Side-chain changes in a minibinder against MioC

The target is the FMN-binding protein MioC from Pasteurellaceae.

Target sequence: MQKHLCLITGSTLGGAEYVAEHLQEVLKTQEISTALLHGPSWAEVENEPAWLIVTSTHGAGELPENLQPLFAEIQSQNLDLSDRRFAVVGLGNSDYDLFCNAVNIISKILMEKGAKPICDPLKIDVLEVDDQEQYAEDWIPTFLQHF

Starting binder sequence: QREETINVTIDANNLTSEEFLDKMRAIMRLDYEFRKARKENGAPKVTIKIKIIQKGVTAEFERAAEALRLLPKVDKKKAGPLIKLALALAKDLR

Every structure and binding outcome here comes from computation rather than experiment.

1. Once R29M is introduced into the starting binder, our first template, the predicted interaction weakens sharply. In helix 1, the binder's Arg29 lies against target Tyr18, hydrogen-bonds to it through the backbone and forms a salt bridge with target Glu21. Methionine cannot make that bridge, which may matter, but the variant cannot be placed reliably on the target, so its contacts are unknown. Arg29 stays.

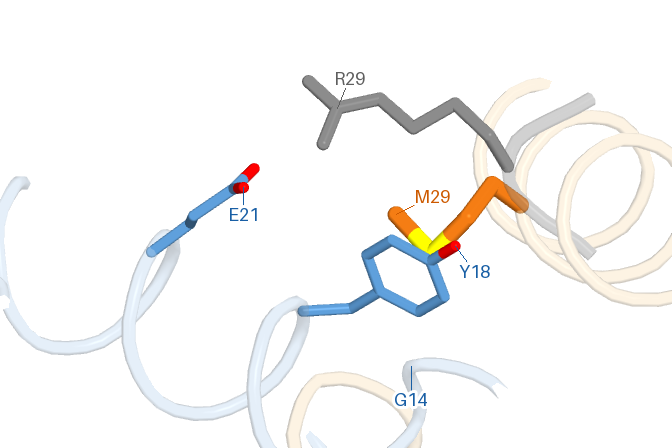
R29M overlaid on the template's pose, with the old side chain gray, the new one orange and target Gly14, Tyr18 and Glu21 blue. Here and below, any dashes link polar atoms that lie close in one sampled model; the text follows the consensus of the predictions, so the two can differ.

2. Computed for A65N: tighter binding to the target. Alanine in this binder loop only grazes target Val126, Val129 and Gln132, and asparagine is similarly peripheral, with target Asp130 replacing Gln132 as a neighbor. An amide may suit this partly polar spot, though such light contacts hardly explain the gain. This variant becomes the template.

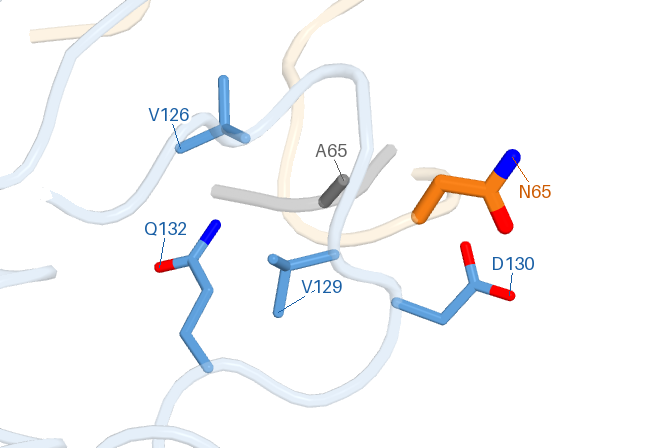
A65N beside target Val126, Val129, Asp130 and Gln132.

3. With L93S, the modelled interaction is essentially undisturbed. Leu93, in the binder's C-terminal loop, rests on target Val126, whereas serine just brushes that residue and target Asn93. The large hydrophobic side chain appears dispensable, but serine brings no advantage and is not kept.

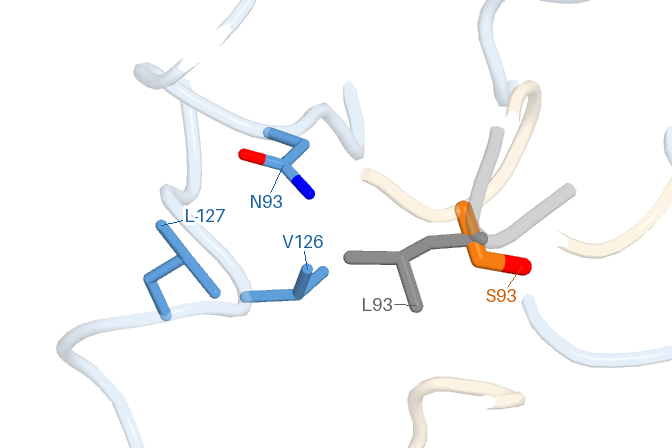
L93S near target Asn93, Val126 and Leu127.

4. Once L93A is introduced, the predicted interaction persists much as before. Alanine scarcely reaches target Val126, and the backbone of binder Lys91 loses its hydrogen bond to target Tyr96. Again, leucine's bulk seems to contribute little. The template is unchanged.

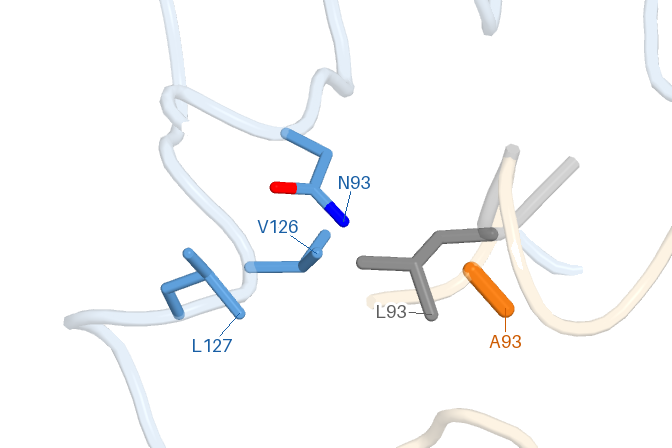
L93A with target Asn93, Val126 and Leu127.

5. Computed for Y32Q: far weaker binding. The binder's Tyr32 extends from helix 1 to lie against target Tyr18 and Glu133. With glutamine, the model finds no dependable arrangement of the complex. A flexible amide is plausibly a poor substitute for the broad aromatic face, and Tyr32 is retained.

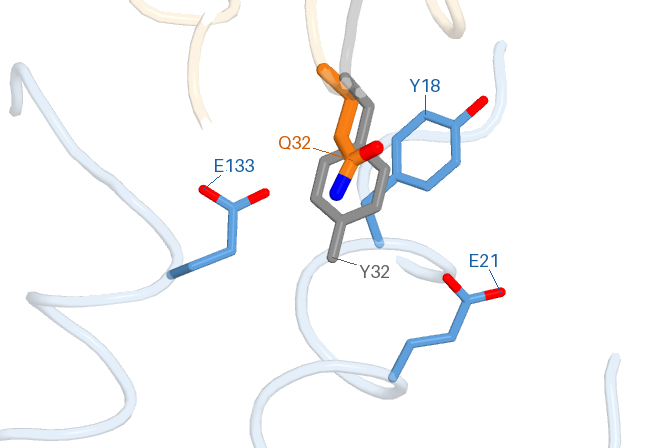
Y32Q and target Tyr18, Glu21 and Glu133.

6. Due to K39R, the predicted interaction is reinforced. Lysine at this helix 1 position forms a salt bridge with target Asp131 and a hydrogen bond with target Gln134. Arginine presses against both and pairs with target Glu133 as well as Asp131, so its wide guanidinium group may fit this acidic patch better. Elsewhere, binder Lys45 gains a salt bridge to target Asp130, while binder Lys36 loses one to target Glu25. K39R is carried forward.

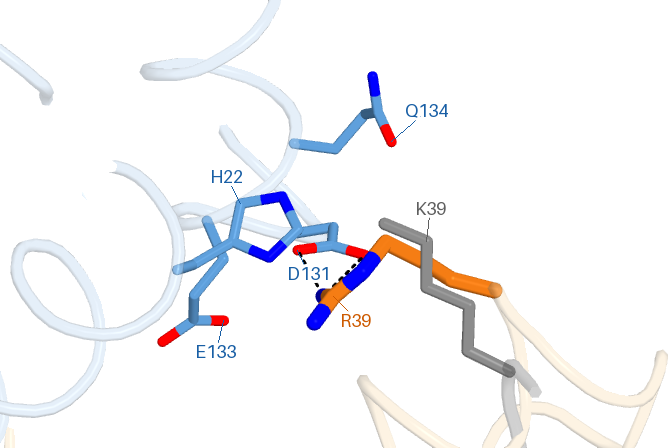
K39R among target His22, Asp131, Glu133 and Gln134.

7. Once E66G, L93A and R94Q are introduced together, the modelled interaction strengthens. Binder Gly66 removes a negative charge near an acidic target loop, and binder Ala93 nestles against target Leu91, Gly92 and Val126. The binder's terminus also moves. Arg94 lies along target Thr57 and Tyr96, whereas Gln94 hydrogen-bonds through its backbone to target Ser11, Thr12, Leu13 and Gly15. Either the charge removal or the new anchoring could help, but their effects cannot be separated. All three changes enter the template.

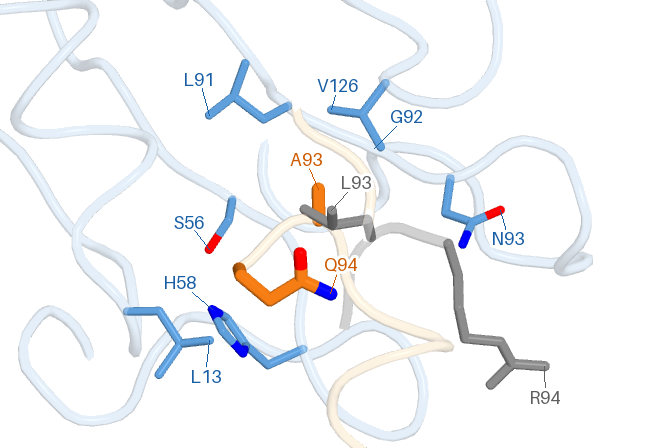
R94Q and L93A, with the old binder overlaid on the new pose, near target Leu13, Leu91, Gly92 and Val126.

8. Computed for Q94N: essentially unaltered binding. The shorter residue still touches target Leu13 and bonds through its backbone to the same target loop, exchanging Thr12 for Gly14. A grip made mostly by the main chain would explain this tolerance. The template keeps Gln94.

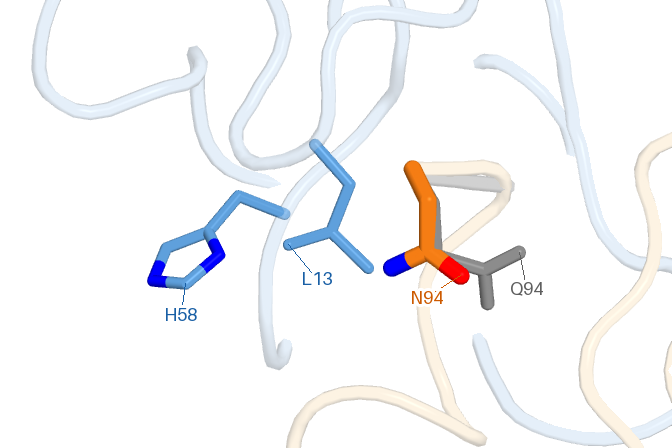
Q94N beside target Leu13 and His58.

9. Due to R38H, K91Y and A93Y, the predicted interaction is severely undermined. Histidine loses the salt bridge between binder Arg38 and target Asp130. Both tyrosines keep their predecessors' partners, and binder Tyr93 adds a backbone hydrogen bond to target Asn93. However, binder Met24 leaves target Leu13, and binder Met28 leaves target Gly15 and Tyr18. The added bulk may disturb the seating of helix 1, though no single change can be blamed. None is kept.

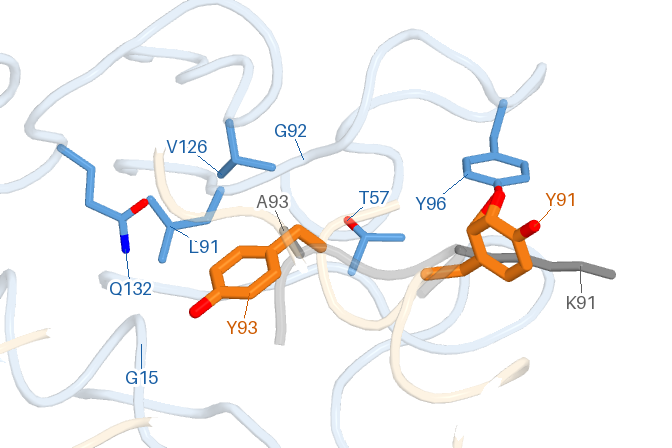
A93Y and K91Y with target Leu91, Gly92, Tyr96 and Val126.

10. Once L21M and R38K are introduced into helix 1, the computed interaction strengthens. Binder Met21 only skims target Thr12 and Leu13, and binder Lys38 gives up the bridge to target Asp130 without finding a stable partner. Binder Arg35 gains contact with target Asp131, but binder Met28 loses some packing. These contacts do not readily explain the improvement. Both changes join the template.

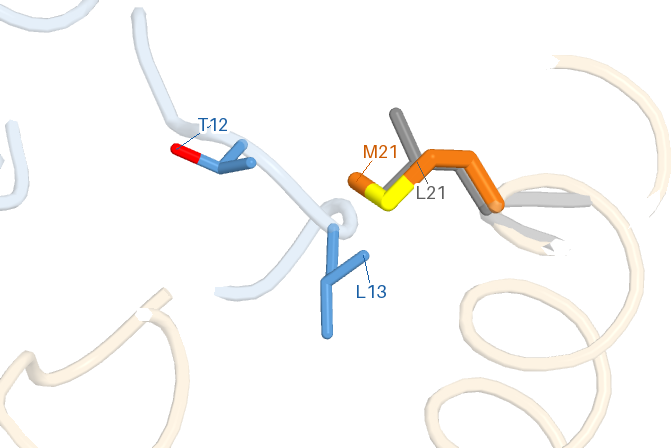
L21M near target Thr12 and Leu13.

11. Computed for R29K, R35H and A90R: much weaker binding. Binder Lys29 still leans on target Tyr18, and binder Arg90, in helix 2, adds a hydrogen bond to target Tyr96. In helix 1, binder His35 reaches the backbone of target Asp130 but lacks arginine's salt bridge to target Glu133. That loss is a plausible cause, although this variant does not isolate it. The template stands.

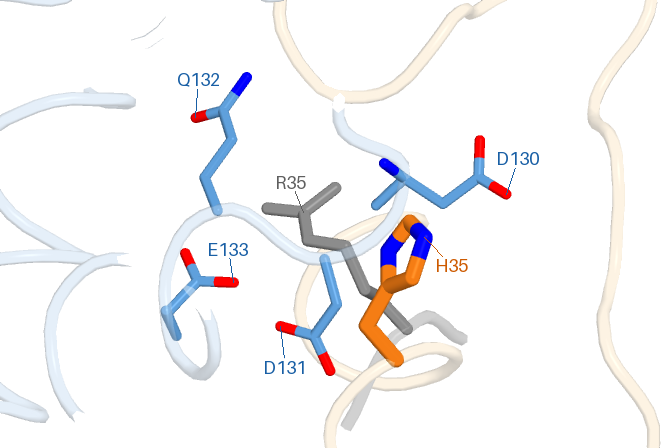
R35H with target Asp130, Asp131, Gln132 and Glu133.

12. Due to R35T alone, the modelled interaction is greatly undermined. Threonine still touches target Asp131 but loses the packing against target Gln132 and the bridge to target Glu133, a loss apparently not offset by binder Arg39 pairing with that glutamate. Together with the preceding variant, this suggests that position 35 needs both reach and positive charge. Arg35 stays.

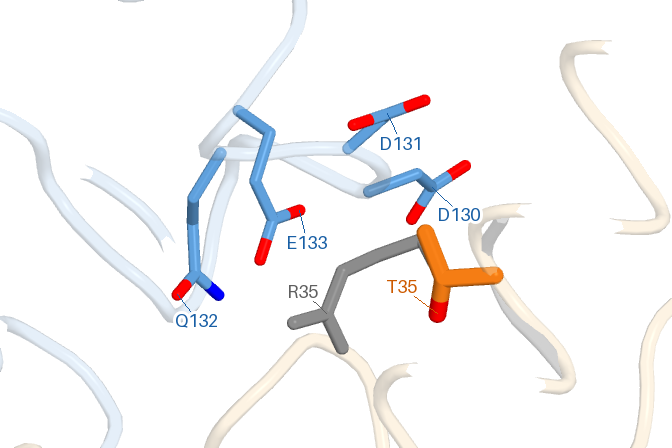
R35T beside the target stretch from Asp130 to Glu133.

13. Once D92L is introduced, the predicted interaction weakens. In the binder's terminal loop, Asp92 sits against target His58 and hydrogen-bonds to the backbone of target Gly59. Leucine preserves the packing, but its side chain cannot accept a hydrogen bond, which probably loosens the loop's hold. The change is dropped.

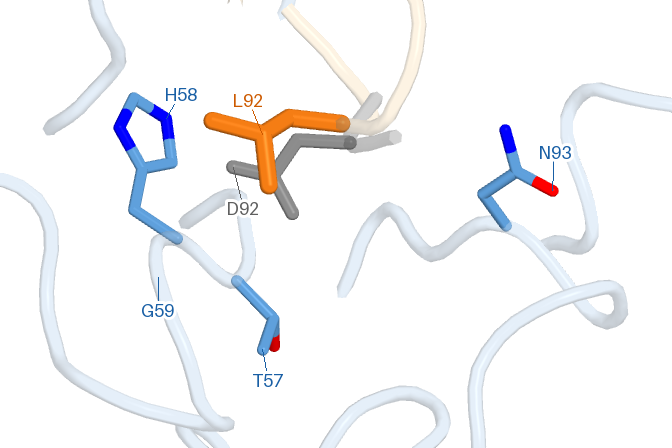
D92L near target Thr57, His58, Gly59 and Asn93.

14. Computed for R39H with A67M: far weaker binding. Binder His39 loses the salt bridge to target Asp131 and only grazes target Gln134. In strand 4, binder Met67 contacts target Leu127, where alanine contacts target Val126. The earlier K39R result makes the loss of arginine a likely contributor, but methionine may share the cost. Neither change is kept.

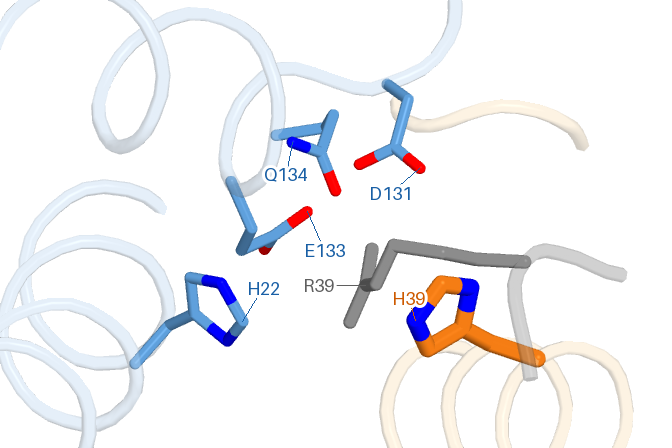
R39H among target His22, Asp131, Glu133 and Gln134.

15. Due to N65Y, the predicted interaction is undermined. Binder Asn65 rests against target Asp130 in this template, while tyrosine makes no lasting contact with the target. The compact amide seems to fit this loop better than a large ring does, and Asn65 remains.

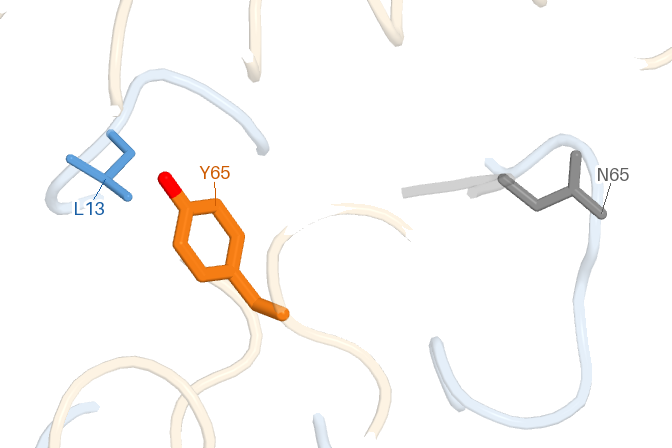
N65Y, with the old binder overlaid on the new pose and target Leu13 drawn.

16. Once A90Q and D92V are introduced, the modelled interaction weakens greatly. Binder Gln90 loses alanine's backbone hydrogen bond to target Asn93. Binder Val92, like leucine before it, stays against target His58 but cannot bond to target Gly59. This fits a need for a hydrogen-bond acceptor at 92, although each change's share is unknown. The template is unchanged.

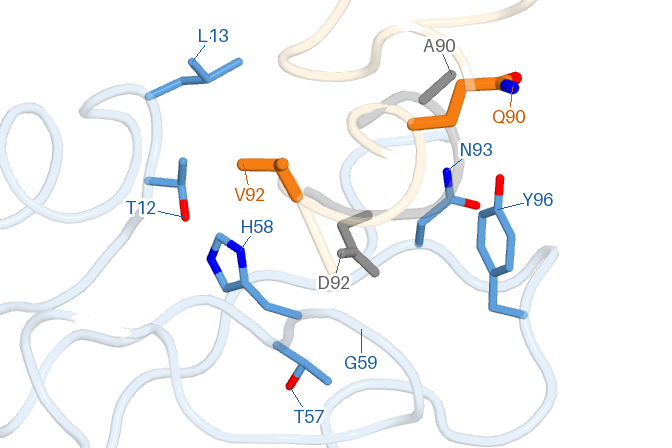
D92V and A90Q with target His58, Gly59, Asn93 and Tyr96.

17. Computed for A93E: weaker binding to the target. Glutamate leaves alanine's place against target Leu91, Gly92 and Val126, instead hydrogen-bonding to target Thr12 and touching target Leu13. Binder Gln94 loses its own backbone bond to that threonine. The largely nonpolar site probably disfavors a carboxylate, so Ala93 stays.

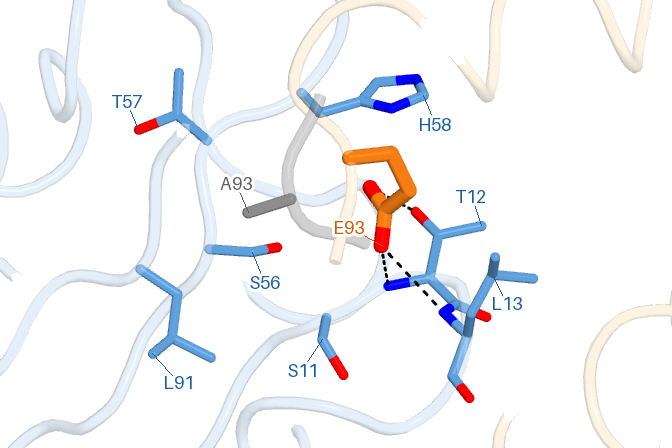
A93E near target Ser11, Thr12, Leu13 and Leu91.

The best design overall is variant 10, which carries L21M, R38K, K39R, A65N, E66G, L93A and R94Q. It is predicted to bind far better than the starting binder, and its interface is modelled with confidence.

Final binder sequence: QREETINVTIDANNLTSEEFMDKMRAIMRLDYEFRKAKRENGAPKVTIKIKIIQKGVTAEFERANGALRLLPKVDKKKAGPLIKLALALAKDAQ

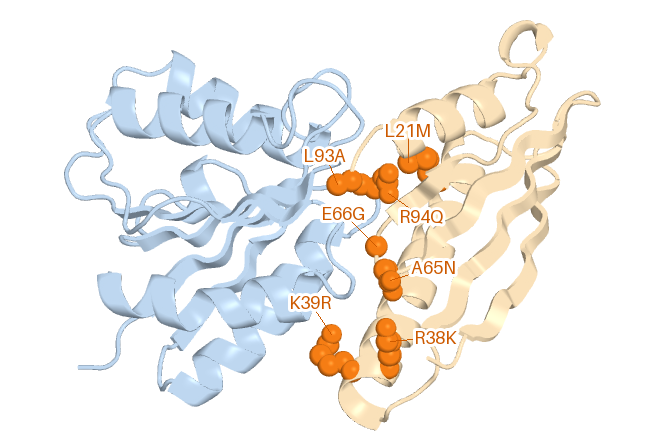
The whole final complex, with the target pale blue, the binder pale orange and side chains that differ from the start as orange spheres.

Against MioC, the predictions favor a helix with arginines at binder positions 35 and 39, facing target Glu133 and Asp131. They also favor aromatic Tyr32 and long, positive Arg29 on the binder, both against target Tyr18. Binder Met24, Arg25, Met28 and Leu89 gather around target Leu13, though no variant tests them.

In the binder's loops, the predictions favor a compact amide at 65, a hydrogen-bond acceptor such as aspartate at 92 and a small uncharged residue at 93. Glutamine and asparagine serve about equally at 94, where the backbone holds the target's Ser11 to Gly15 segment. The predictions argue against shorter, uncharged replacements for the arginines, loss of the ring at 32, a bulky ring at 65, a hydrophobic side chain at 92 and a negative charge at 93.